# Fitting a nanobody to a universal stress protein

The surface this nanobody covers on its target, a universal stress protein from Ferrovum sp., is formed mainly by a helix and a neighbouring strand. Glycines leave parts of the helix open to close approach, leucines and phenylalanines make the patch largely nonpolar, and a few charged residues border it.

Target sequence: MFTHLLIATDGSELSHKALTGGLGLAKDLQAKVTVYCAVIQYLPTSEFIVESPLEVMKQLEGIVDQHLAEAQTLACSLKVPIETRKSIELSAYEGIIECARAQGCDLILMASHGRRGLTGLILGSETQKVLTHSKIPVLVFR

Starting nanobody: EVQLVESGGGLVQAGGSLRLSCVASGINVEDSLLAWYRQPPGNERDWVATILGGLELYADSVKGRFTVSRDNAKNTLYLQMNSLEPEDTATYYCWDYINLIWGQGTLVTVSS

In silico complex, binder last:
Amino acid sequence: MFTHLLIATDGSELSHKALTGGLGLAKDLQAKVTVYCAVIQYLPTSEFIVESPLEVMKQLEGIVDQHLAEAQTLACSLKVPIETRKSIELSAYEGIIECARAQGCDLILMASHGRRGLTGLILGSETQKVLTHSKIPVLVFR
Amino acid sequence: EVQLVESGGGLVQAGGSLRLSCVASGINVEDSLLAWYRQPPGNERDWVATILGGLELYADSVKGRFTVSRDNAKNTLYLQMNSLEPEDTATYYCWDYINLIWGQGTLVTVSS
């Protein structure tokens, strides 16, 4: 059924669950894997004088590179080949959807946030936007 | 500590049915990504079925004959096996993709 998974990661422990579970699933389905992480643009607003916008963006891109390197290490240990992608975005959901489209992915895997004790699960805003705008199935890990 | 305990295996005639159970502890099956695998005698473990949210995925060899399901109140994953064939003879295992944990397995023998 699924042939190419997109796994979105932000380096969080919850996104690590999506990564671990997604890699195992892809192996069973013999599906290709793209692991994606957005580099969110830093837009200084006030009290921003410490560093230039270029240096801040370099640091943010370095953090994303580390997350993708960690994903590659995990994928190698599980013997699942992956490709990694990143892009500079104002918000992650646009990058996730565009990467899935551009790479021909047919399932998106991503983390969310949960709140128990009320009548429903409260999703993070980027996850809600992916669910609203995605034309392909989305599996949400909580 | 995460544990998965399978049960329901046994000896059955070809064409028969069995239902396997996998009782989980230390996790909630509702929030987990779980699968059934099987290991035929002298062979490696093969993927059988995965339940993915509200979606069921099957290996081609069992499609239409096996049904994976879960009961969240009992924290249990099920595999309903119908129209069993001798080639279905195997030890059946429950697998947790996230925690990387196997159950101990339950033996199914299908006689001709």

Residues are numbered sequentially along each chain, not by an antibody scheme. All structures and binding outcomes here are computer predictions, and none comes from an experiment.

In the starting model, the binder's CDR1 loop sets Leu33 against target Gly21 and Phe141, while its Asp31 forms a salt bridge with target Arg142. CDR2 supplies Leu52, Leu55 and Leu57, and CDR3 lays Tyr97, Ile98 and Leu100 along the helix. From the binder's framework, Tyr37 and Trp47 meet target Asp28.

Each variant is made from the reference, the best design so far, and compared with it. The starting nanobody is the first reference.

## Target Phe2 and the junction of helix and strand

The first variant changes binder Leu55 to Tyr, and computed binding goes down sharply. Leu55 rests against Phe2, near the target's N terminus. With tyrosine, the nanobody has no reliable placement, so there are no new contacts to read. A longer, rigid side chain with a polar tip may fit this nonpolar spot poorly.

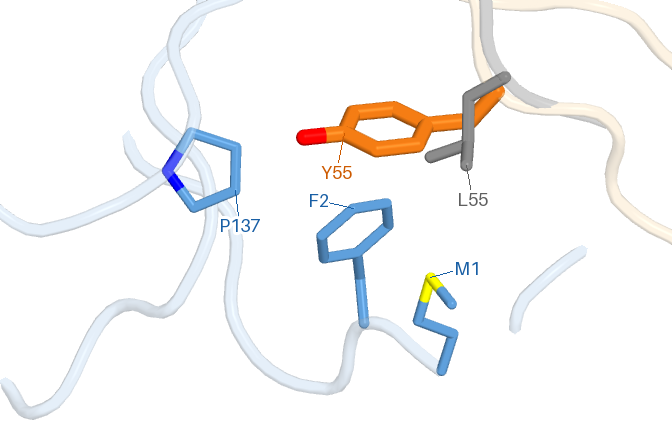
Leu55 to Tyr is laid onto the reference pose near target Met1, Phe2 and Pro137, with the old side chain gray, the new one orange and target residues blue. Each close-up shows one of several predicted models, with close polar atoms joined by dashes; the description keeps to bonds found in a majority of the models.

Mutating binder Leu33 to Phe also sends computed binding far down. The leucine spans target Gly21 on the helix and Phe141 on the strand, whereas the variant yields no trustworthy pose. An aromatic ring is chemically reasonable beside both residues, so the trouble may lie in accommodating it among its present neighbours.

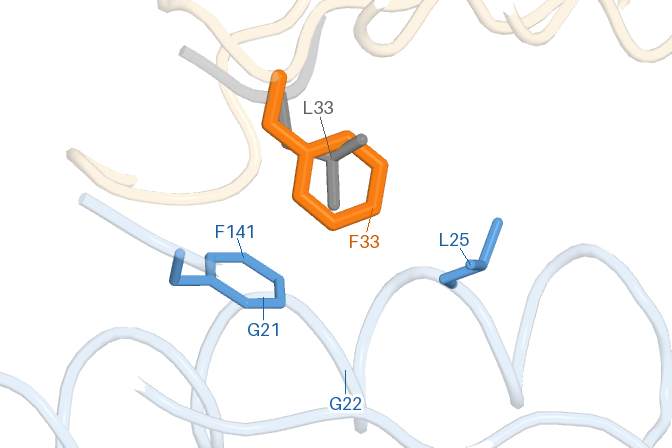
Leu33 to Phe is shown with target Gly21, Gly22, Leu25 and Phe141.

With binder Leu33 to Asp, computed binding stays about level. The nanobody, however, adopts a different pose: in place of the leucine's contacts with target Gly21 and Phe141, Asp33 touches and hydrogen bonds to target Tyr42 and forms a salt bridge with Arg116. A similar outcome can thus conceal a different interface, and this one is no evidence that the nonpolar patch accepts a charge. The reference keeps Leu33.

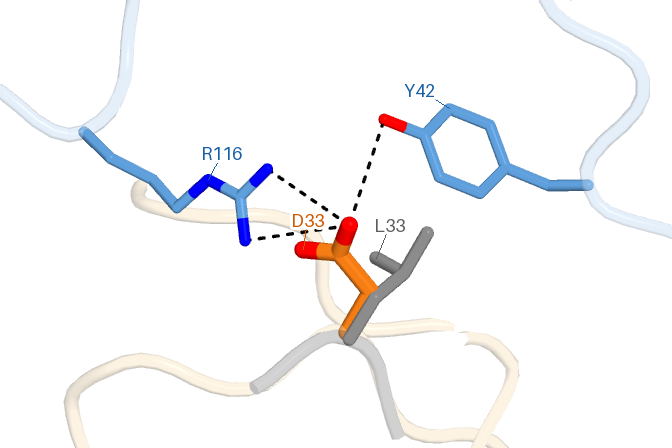
Leu33 to Asp is shown near target Tyr42 and Arg116, with the old binder laid onto the new pose.

Binder Leu55 to Ile brings computed binding down steeply. The leucine's contact with target Phe2 gives way to a complex too uncertain to interpret. Isoleucine has the same size and nonpolar character but branches closer to the backbone, which suggests that shape or backbone preference matters here.

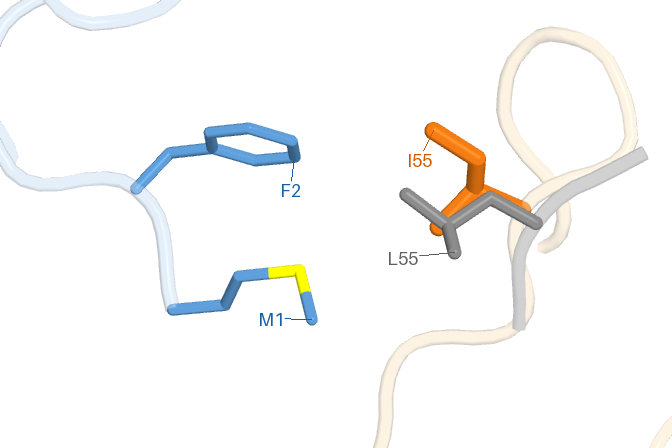
Leu55 to Ile is laid onto the reference pose beside target Met1 and Phe2.

## CDR1 and CDR2 around the strand

One variant combines binder Asn28 to Thr, Leu33 to Phe and Leu52 to Phe, and computed binding goes up. Position 28 has no lasting target contact before or after. Phe33 keeps target Gly21 and Phe141 and adds Leu25. Position 52 gives up Leu25, retains Leu139 and extends along the target strand to Val140 and Phe141. Binder Leu55 also gains a contact with Leu139.

The two rings may share out the nonpolar surface more effectively than the leucines do, but no single mutation can be credited. Since Phe33 alone is strongly unfavourable, its effect evidently depends on the accompanying changes. All three mutations enter the new reference.

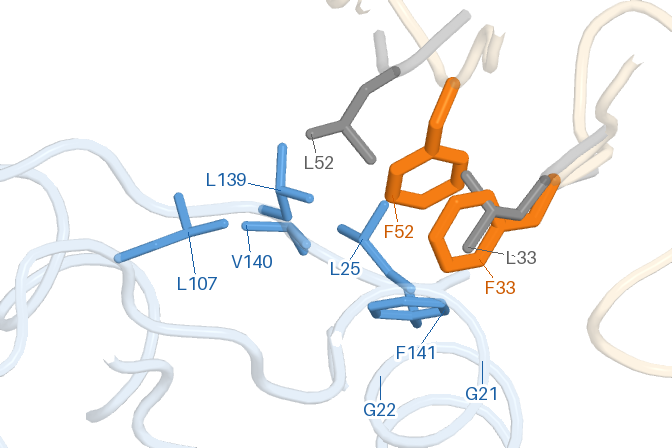
Leu33 to Phe and Leu52 to Phe are shown with target Gly21, Gly22, Leu25, Leu107, Leu139, Val140 and Phe141.

Changing binder Gly54 to Asp leaves computed binding essentially unchanged. Neither residue at this CDR2 position makes a steady contact with the target, so the added charge probably faces solvent. The mutation is not carried forward.

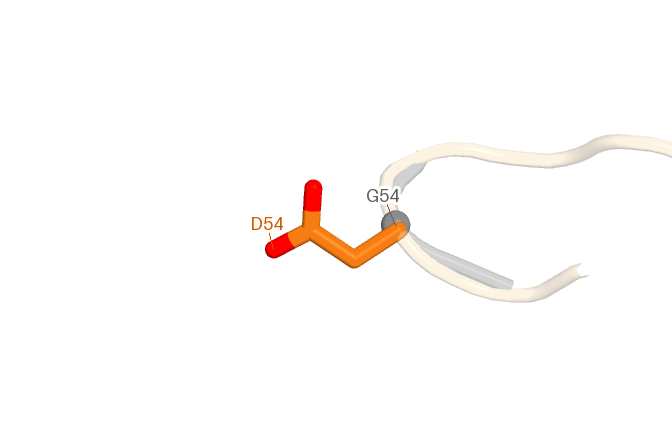
Gly54 to Asp is shown with no target residue near enough to draw.

## CDR3 along the helix

For binder Leu100 to Phe, computed binding goes down by a wide margin. Leu100 lies against target Thr20, and the variant cannot be placed with confidence. A flat, bulky ring may be less able than leucine to settle against this small side chain on the helix.

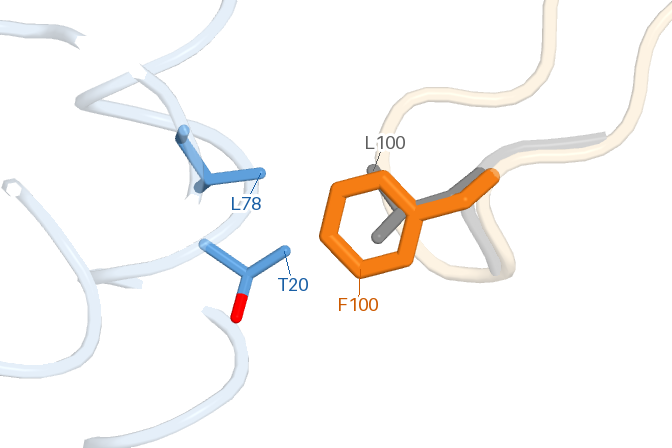
Leu100 to Phe is laid onto the reference pose near target Thr20 and Leu78.

Binder Tyr97 to His drives computed binding far down as well. Tyrosine does two jobs, covering target Gly24, Leu25 and Asp28 while hydrogen bonding to Asp28. Because glycine has no side chain, a ring can lie close to the helix there. The histidine variant has no dependable pose, and its smaller, more polar ring plausibly cannot reproduce that combination of packing and reach.

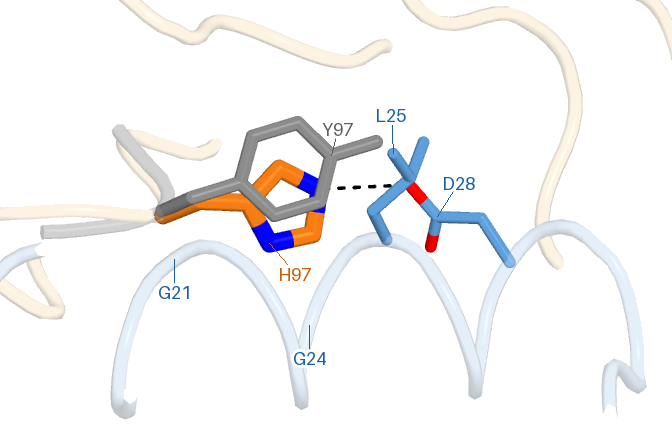
Tyr97 to His is shown with target Gly21, Gly24, Leu25 and Asp28.

## CDR1 and CDR2 in and around the nonpolar patch

The mutation of binder Ser32 to Gly moves computed binding up. Neither residue touches the target consistently, so contacts do not explain the gain. Glycine allows backbone angles that other residues disfavour, and it might help CDR1 position the adjacent Phe33. Gly32 becomes part of the reference.

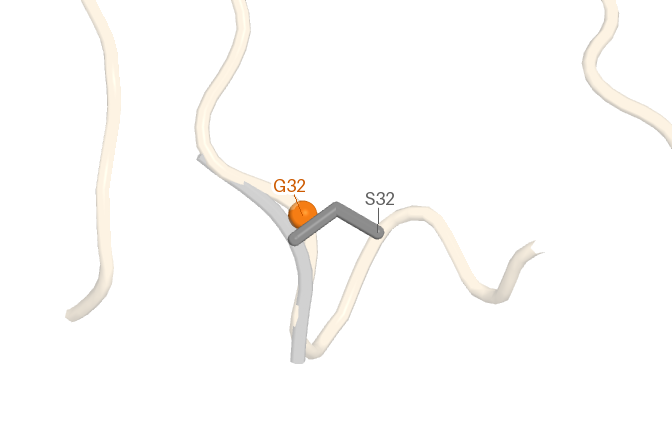
Ser32 to Gly is shown with no target residue within drawing distance.

After binder Leu57 to Ile, computed binding holds roughly steady. In the current reference Leu57 touches target Phe2, Leu25 and Leu29, and isoleucine reaches the same residues. The exchange that is so costly at position 55 is tolerated here, showing that whether a mutation is conservative depends on its site. Leu57 stays.

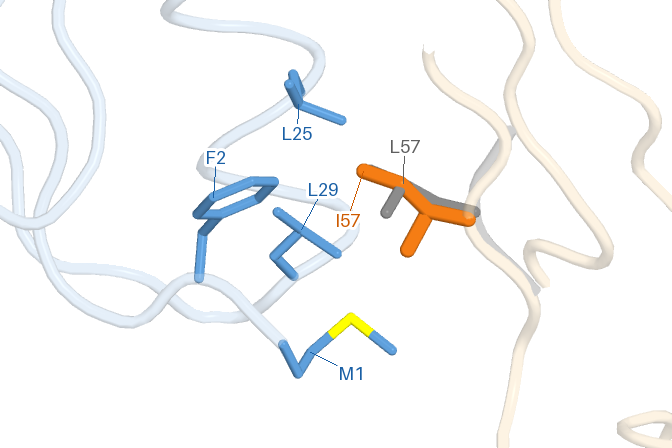
Leu57 to Ile is shown with target Met1, Phe2, Leu25 and Leu29.

Binder Phe33 to Ile takes computed binding a long way down. The ring contacts target Gly21, Leu25 and Phe141, while the isoleucine variant finds no convincing arrangement on the target. A shorter side chain with its bulk near the backbone may struggle to bridge helix and strand.

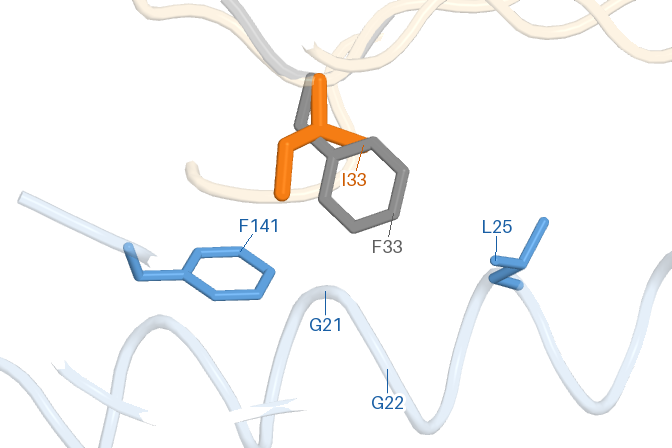
Phe33 to Ile is laid onto the reference pose near target Gly21, Gly22, Leu25 and Phe141.

With binder Leu55 to Trp, computed binding goes down heavily. Leu55 now sits against both target Phe2 and Leu139, and the tryptophan variant's placement is uncertain. Taken with the tyrosine and isoleucine results, this points to a site that suits leucine's particular shape, where being nonpolar is not enough.

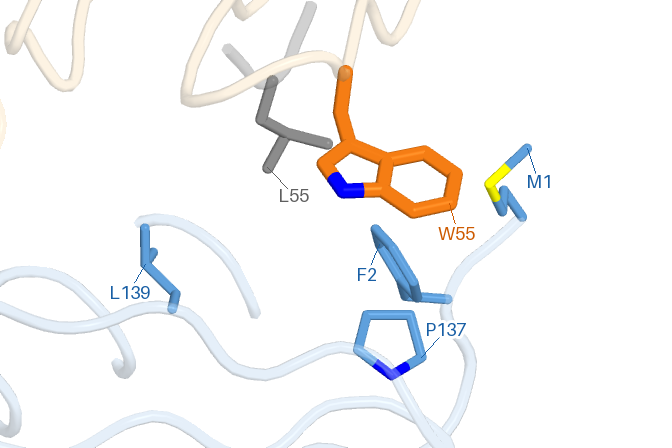
Leu55 to Trp is shown with target Met1, Phe2, Pro137 and Leu139.

Changing binder Phe33 to Met makes computed binding go up. Methionine touches the same target residues, Gly21, Leu25 and Phe141, and binder Leu57 actually loses its contact with Leu25. The contacts alone therefore do not account for the result. A flexible, unbranched chain may follow the surface between helix and strand more comfortably than a rigid ring or isoleucine can. The reference takes on Met33.

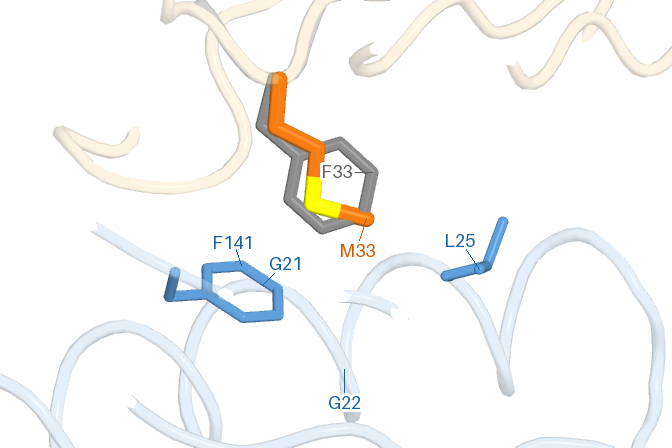
Phe33 to Met is shown with target Gly21, Gly22, Leu25 and Phe141.

## Aromatic side chains on the strand and helix

Binder Phe52 to Trp pulls computed binding down sharply. In this reference Phe52 lies against target Leu139 and Phe141, but tryptophan retains only Leu139. The larger ring system apparently cannot sit along the strand in the same way, so extra bulk brings no extra contact.

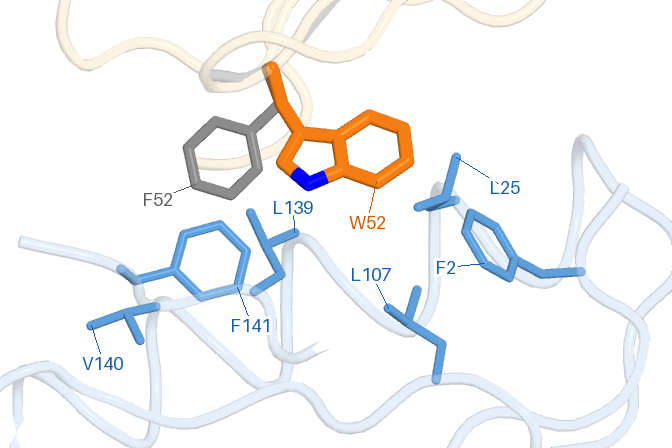
Phe52 to Trp is shown with target Phe2, Leu25, Leu107, Leu139, Val140 and Phe141.

For binder Tyr97 to Trp, computed binding again goes far down. Tyr97 covers target Gly24 and Asp28 and hydrogen bonds to the latter, whereas the variant has no credible pose. Tryptophan, like histidine, can donate a hydrogen bond, but from a different place on a differently shaped ring. Both results suggest that tyrosine's geometry is what suits this part of the helix.

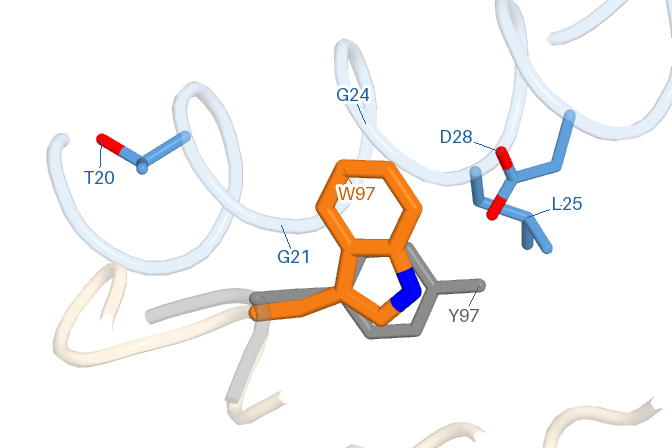
Tyr97 to Trp is laid onto the reference pose near target Thr20, Gly21, Gly24, Leu25 and Asp28.

## The interface as a whole

The best design carries Asn28 to Thr, Ser32 to Gly, Leu33 to Met and Leu52 to Phe. Its computed binding is far above that of the starting nanobody, and its interface is predicted with confidence.

Final nanobody: EVQLVESGGGLVQAGGSLRLSCVASGITVEDGMLAWYRQPPGNERDWVATIFGGLELYADSVKGRFTVSRDNAKNTLYLQMNSLEPEDTATYYCWDYINLIWGQGTLVTVSS

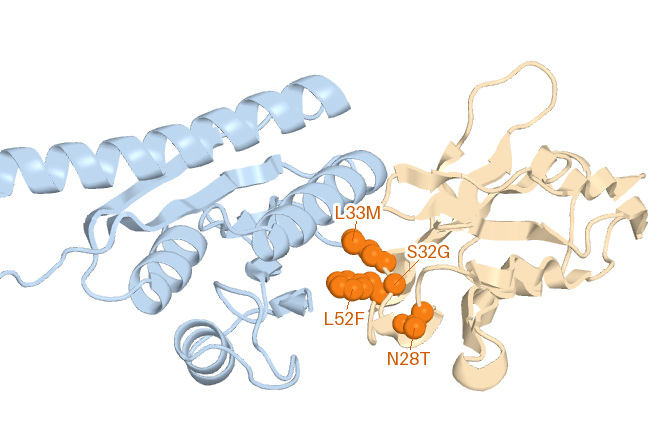
The final complex is shown with the target in pale blue, the binder in pale orange and the side chains that differ from the start as orange spheres.

The predictions favour a binder with a closely fitted nonpolar centre. Flexible Met33 spans target Gly21, Leu25 and Phe141, binder Thr50 also touches Leu25, and Phe52 covers target Leu139 and Phe141. Position 55 favours leucine against target Phe2 and Leu139, while position 57 accepts leucine or isoleucine against Phe2 and Leu29. Glycine is preferred to serine at binder position 32, despite making no steady contact.

Along the helix, the favoured design gives target Asp28 hydrogen bonds from binder Tyr37 and Tyr97, with Trp47 packed alongside. Binder Ile98 meets target Lys17 and Phe141, and Leu100 meets target Thr20. Binder positions 37, 47, 50 and 98 are never varied, so their preferences remain untested.

The models argue against larger aromatic side chains at binder positions 52, 55, 97 and 100, isoleucine at 33 or 55, and histidine at 97. Aspartate at 33 changes the pose for no predicted gain. On this target, computed binding favours side chains that match the shape of the nonpolar patch while preserving the tyrosine hydrogen bonds to Asp28.